The target, a response regulator receiver protein from Halobacteria: MIPSREVLLVEDNPGDVRLTREAFAATDGDHTLRAVTTGEDAMAFLERRAREDALPDLVLLDLNLPGIDGGTVLERVRSSSELRRLPVIVLTSSDDDEDVAASYRRAANAYLTKPIAPTDLVSMIGSLEAFWFDRVRLPPQ

The starting antibody Fv: VH: QVQLVQSGAEVKKPGASVKVSCKAFGYTFTKHYMHWVRQAPGQGLEWVGWINPNNGNTNYAQKFQGRVTMTRDTSISTAYMELSRLRSDDTAVYYCARRLYVTNALDIWGQGTMVTVSS VL: DIQMTQSPSSVSASVGDRVTIACRASESIISSLNWYQQRPGKAPQLLIYAASSLQSGVPSRFSGSGSGTDFTLTINSLQPEDFATYYCQQSYRLPYTFGGGTKLEIK

The site centred on a target loop, L63 to D69, and the adjoining helix bearing T72, E75 and R76. VH covered most of the loop and reached D12, S94 and D99, while VL met the helix and the loop's end. Antibody residues are marked VH or VL, all others are the target's, and numbering is sequential along each chain. All structures and binding changes were computed predictions, with nothing measured at the bench.

## Round 1: VL 49 and 92

VL Y49Q changed a framework residue that grazed R105 and R106. VL Y92D replaced a CDR-L3 tyrosine that lay against I68 and T72 and hydrogen-bonded to R76. Predicted binding was far weaker, and the pose was too uncertain to assign contacts. A carboxylate beside the nonpolar I68 may have been costly, although the substitutions were not separated.

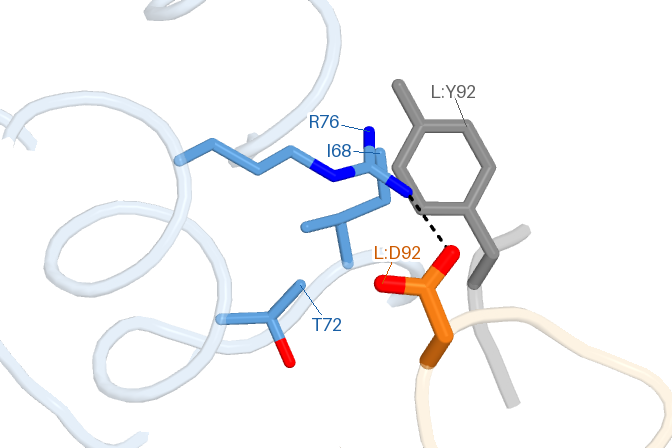
VL Y92D near I68, T72 and R76, with the old side chain gray, the new one orange and target residues blue. Here and below, any dashes link polar atoms that lie close in one sampled model; the description keeps to bonds found in a majority of the models.

## Round 2: VH 50 and VL 92

VH W50I replaced the CDR-H2 tryptophan resting on P66, while VL Y92R altered the contact with I68, T72 and R76. The pair gave much weaker predicted binding and no reliable pose. Aromatic rings pack well against proline, so isoleucine was perhaps a poor replacement, and R76 may have repelled the arginine.

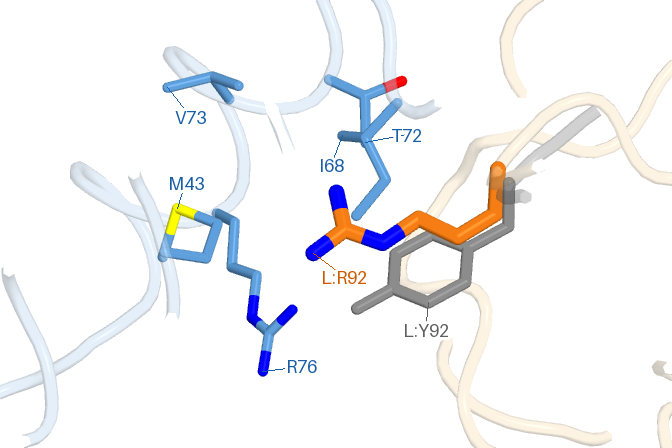
VL Y92R overlaid on the parent pose, near I68, T72 and R76.

## Round 3: VH 103 and VL 93

VH T103N changed a CDR-H3 threonine packed against D69, and VL R93L an arginine that only brushed I68. Predicted binding became far weaker, with no dependable placement of the antibody. The branched threonine may have fitted its space better than asparagine, but the contacts offered little explanation.

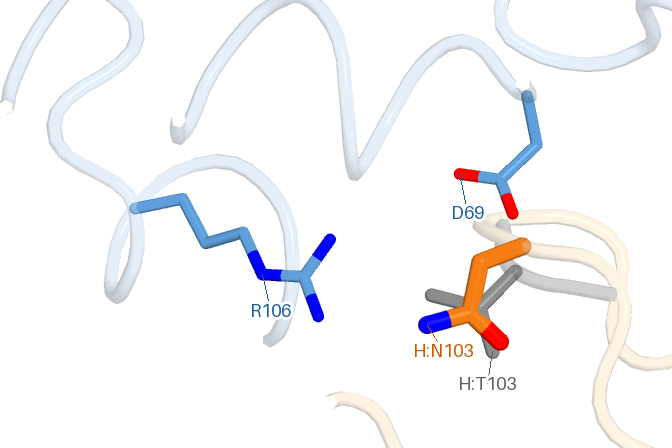
VH T103N beside D69 and R106.

## Round 4: VH 99 and VL 91

VH R99K replaced an arginine hydrogen-bonded to the L65 backbone, and VL S91T enlarged a serine in marginal contact with D69. Binding was predicted to be weaker, and the new contacts could not be trusted. Lysine kept the charge, so arginine's reach and bonding geometry may have mattered, or the threonine may have caused crowding.

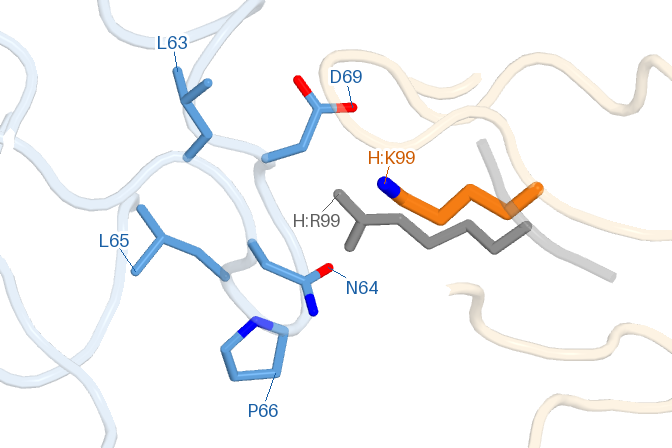
VH R99K beside N64, L65, P66 and D69.

## Round 5: VH 104 and VL 96

VH N104T changed an asparagine that hydrogen-bonded to D69 and the G67 backbone. VL Y96F removed a hydroxyl bonded to the backbone of P66 and G67. Predicted binding was far stronger, and this variant replaced the starting design as the parent sequence.

VH T104 kept the asparagine's hydrogen bonds and also bonded to the D69 backbone, while VL F96 settled against G67 and I68. Elsewhere, VH W50 reached G67, VL L94 met E40, and the VL Y92 backbone bonded to R76. VH K31 lost its hydrogen bond to S94 and its salt bridges with D96 and D99. Together, the substitutions probably seated the central loop more snugly, outweighing those peripheral losses.

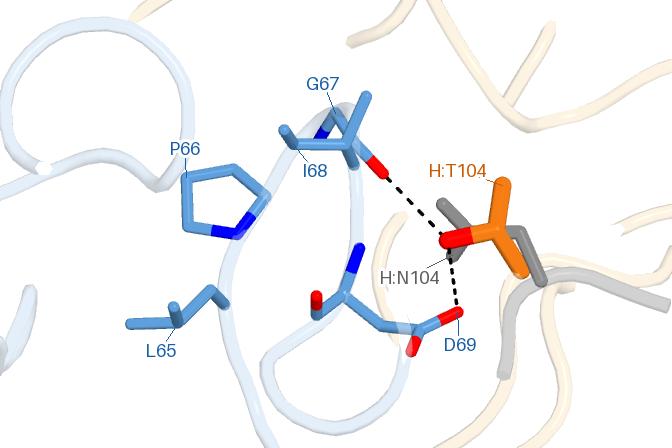
VH N104T against the target loop from L65 to D69.

## Round 6: VH 33 and VL 93

VH Y33R replaced a CDR-H1 tyrosine that hydrogen-bonded to D12 and lay across N64, L65 and P66. VL R93A shortened the arginine skimming I68. Against the new parent sequence, predicted binding was much weaker, and no credible pose emerged. Arginine could in principle have paired with D12, but probably could not cover the loop as the ring had.

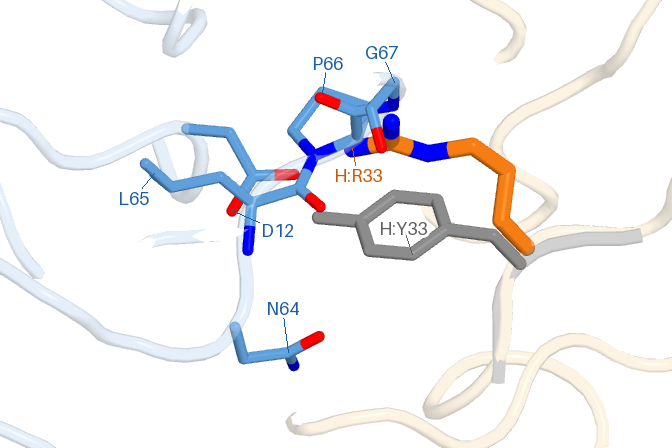
VH Y33R overlaid on the parent pose, near D12, N64, L65 and P66.

## Round 7: VL 30 and 92

VL I30G removed a CDR-L1 side chain packed against E75 and R76. VL Y92A trimmed a residue that leaned on R76 and bonded to it through the backbone. Predicted binding was essentially unchanged, and the parent sequence was kept.

VL A92 preserved the backbone bond, whereas VL G30 scarcely reached E75. New hydrogen bonds joined VH R99 to the G67 backbone and the VL S31 backbone to E75, perhaps offsetting the lost packing.

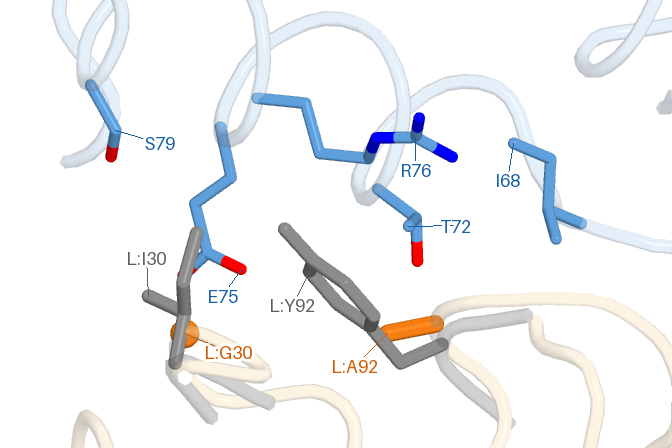
VL Y92A and VL I30G near T72, E75, R76 and S79.

## Round 8: VH 101 and VL 30

VH Y101K replaced a CDR-H3 tyrosine that by then packed only against N64, and VL I30L reshaped the side chain on E75 and R76. Stronger predicted binding followed, and both substitutions entered the parent sequence.

VL L30 kept those helix contacts and extended to S79, while VH K101 hardly touched N64. Leucine's wider coverage may have helped, as may a positive charge near an acidic surface, but neither was tested alone.

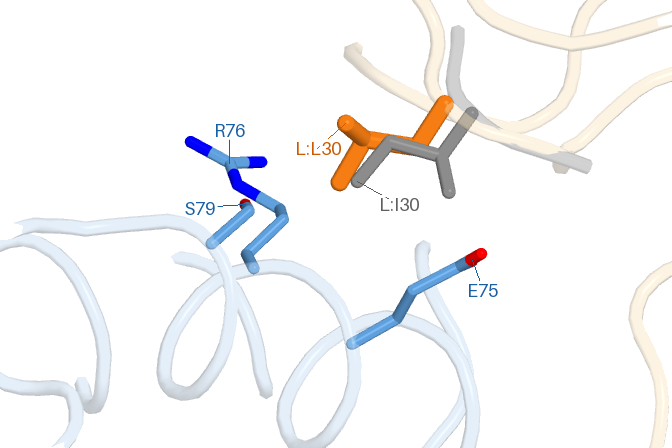
VL I30L beside E75, R76 and S79.

## Round 9: VH 33 and 50

VH Y33K removed the tyrosine that bonded to D12 and covered N64 to P66, and VH W50S removed the indole on P66 and G67. Predicted binding proved far weaker, leaving the pose unresolved. The likely cost was the aromatic surface around P66, which neither lysine nor serine could supply.

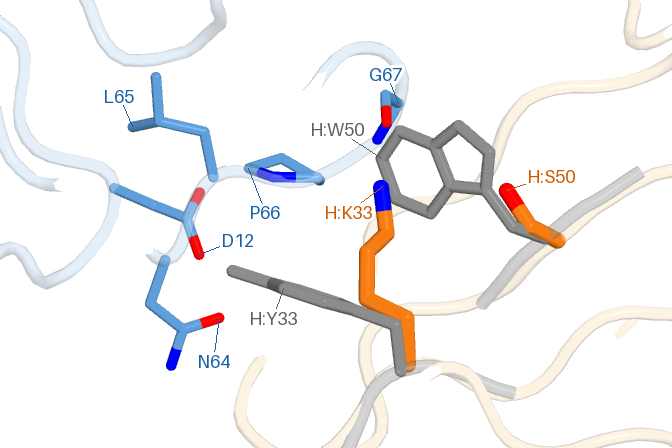
VH Y33K and VH W50S overlaid on the parent pose, near D12, P66 and G67.

## Round 10: VH 102 and VL 31

VH V102R replaced a valine resting on L63. VL S31N changed a serine that hydrogen-bonded to E75 through both side chain and backbone. The result was much weaker predicted binding, without a trustworthy pose. A long, charged residue probably suited the leucine contact poorly, and asparagine may have disturbed the geometry at E75.

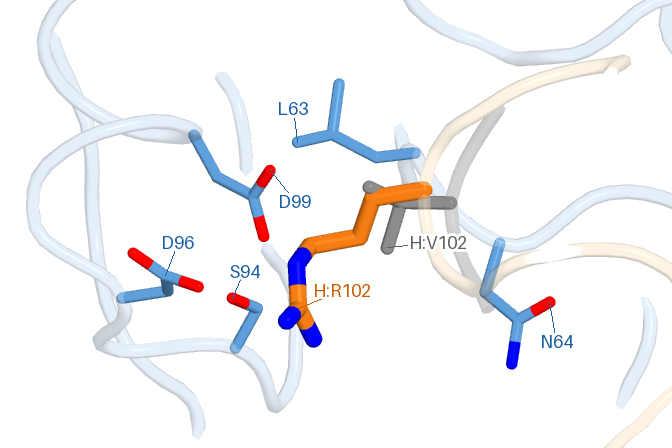
VH V102R overlaid on the parent pose, near L63, D96 and D99.

## Round 11: VH 99 and 102

VH R99L replaced the arginine bonded to N64 and the L65 backbone, and VH V102R again replaced the valine on L63. Predicted binding was far weaker, and the antibody could not be placed with confidence. Net charge was conserved, suggesting that the position of each polar or nonpolar group mattered.

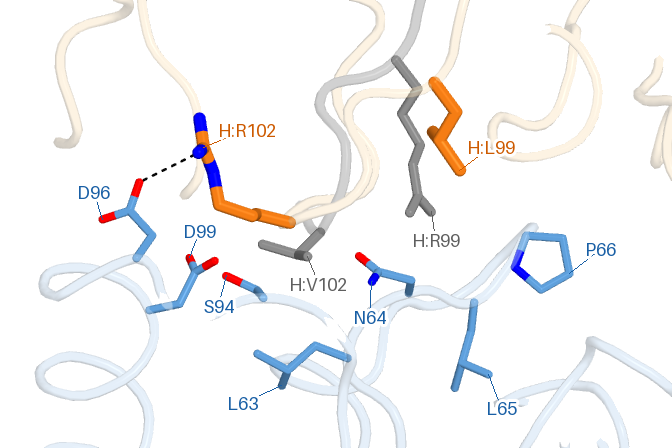
VH V102R and VH R99L near L63, N64 and L65.

## Round 12: VL 31 and 96

VL S31G removed the hydroxyl bonded to E75, while VL F96L replaced the ring lying on G67 and I68. Binding came out much weaker in the prediction, with contacts too uncertain to read. Leucine may have matched the flat glycine surface less well, compounding the loss of the hydroxyl.

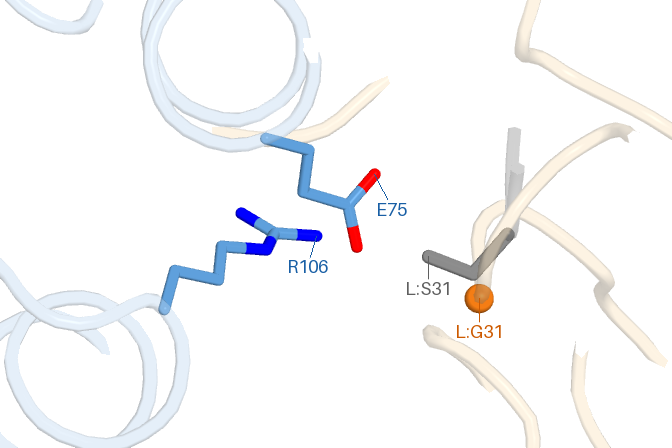
VL S31G beside E75 and R106.

## Round 13: VL 31 and 93

VL S31G again removed the serine holding E75, this time with VL R93Y, which replaced an arginine close to the similarly charged R76. Predicted binding was far weaker. VL G31 retained only a glancing contact with E75, and VL Y93 merely brushed I68 and R76. Losing the bonds to E75 probably outweighed any relief of repulsion, though the arginine may have had a role the contacts did not show.

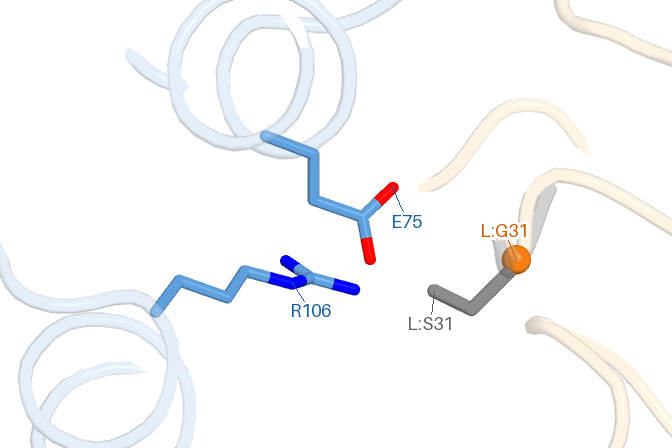
VL S31G with E75 and R106.

## Round 14: VL 31 and 32

VL S31R and VL S32D replaced adjacent serines hydrogen-bonded to E75 and T72, respectively. Together they made predicted binding much weaker and left the pose in doubt. Although arginine complemented E75 in charge, there may have been too little room for it, and the aspartate may have been repelled by that glutamate.

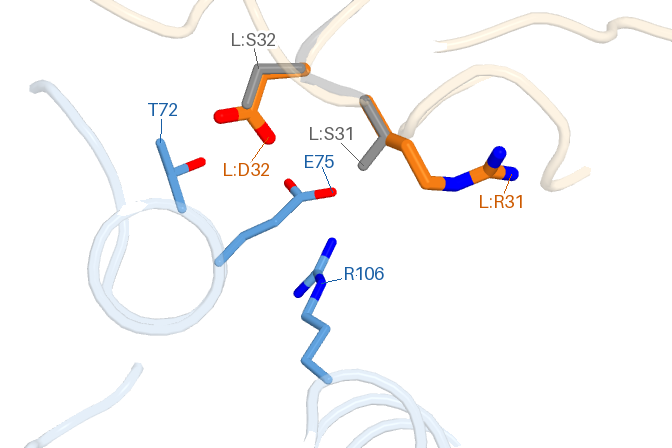
VL S31R and VL S32D overlaid on the parent pose, near T72, E75 and R106.

## The final design and the site's preferences

The best design came from round 8 and carried VH Y101K, VH N104T, VL I30L and VL Y96F. Its modelled interface was confident, and its predicted binding was far stronger than that of the starting design.

The final sequence: VH: QVQLVQSGAEVKKPGASVKVSCKAFGYTFTKHYMHWVRQAPGQGLEWVGWINPNNGNTNYAQKFQGRVTMTRDTSISTAYMELSRLRSDDTAVYYCARRLKVTTALDIWGQGTMVTVSS VL: DIQMTQSPSSVSASVGDRVTIACRASESILSSLNWYQQRPGKAPQLLIYAASSLQSGVPSRFSGSGSGTDFTLTINSLQPEDFATYYCQQSYRLPFTFGGGTKLEIK

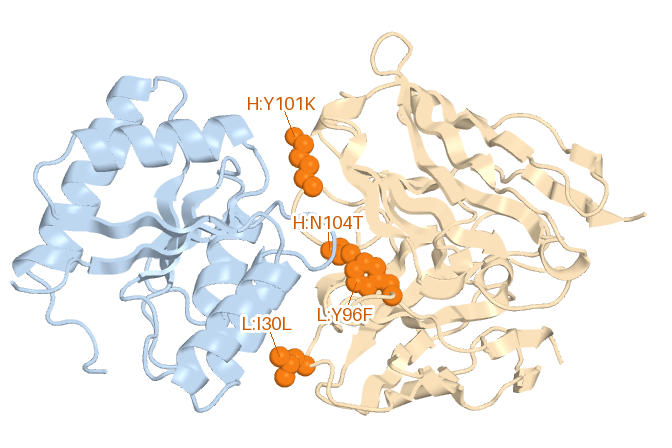
The final complex, with the target pale blue, the antibody pale orange and side chains that differ from the start as orange spheres.

The predictions favored a close fit to the L63 to D69 loop. Aromatic rings at VH 33, VH 50 and VL 96 covered the stretch around P66 and G67, and a compact nonpolar residue at VH 102 met L63. Arginine at VH 99 and threonine at VH 104 bonded to the loop's backbone, with the largest gain coming from that threonine together with phenylalanine at VL 96. VH Y33 and VH N52 held D12.

Along the helix, the predictions favored serines at VL 31 and VL 32 for E75 and T72. Leucine at VL 30 did well in combination with lysine at VH 101, although the side chains at VL 30 and VL 92 could be trimmed together with little effect.

The predictions argued against removing the rings on the loop, placing arginine at VH 102, replacing the serines, or introducing a charge at VL 92. Every variant lacking VH T103 or VL R93 also fared poorly. Because all substitutions came in pairs, these preferences for individual positions remained inferences.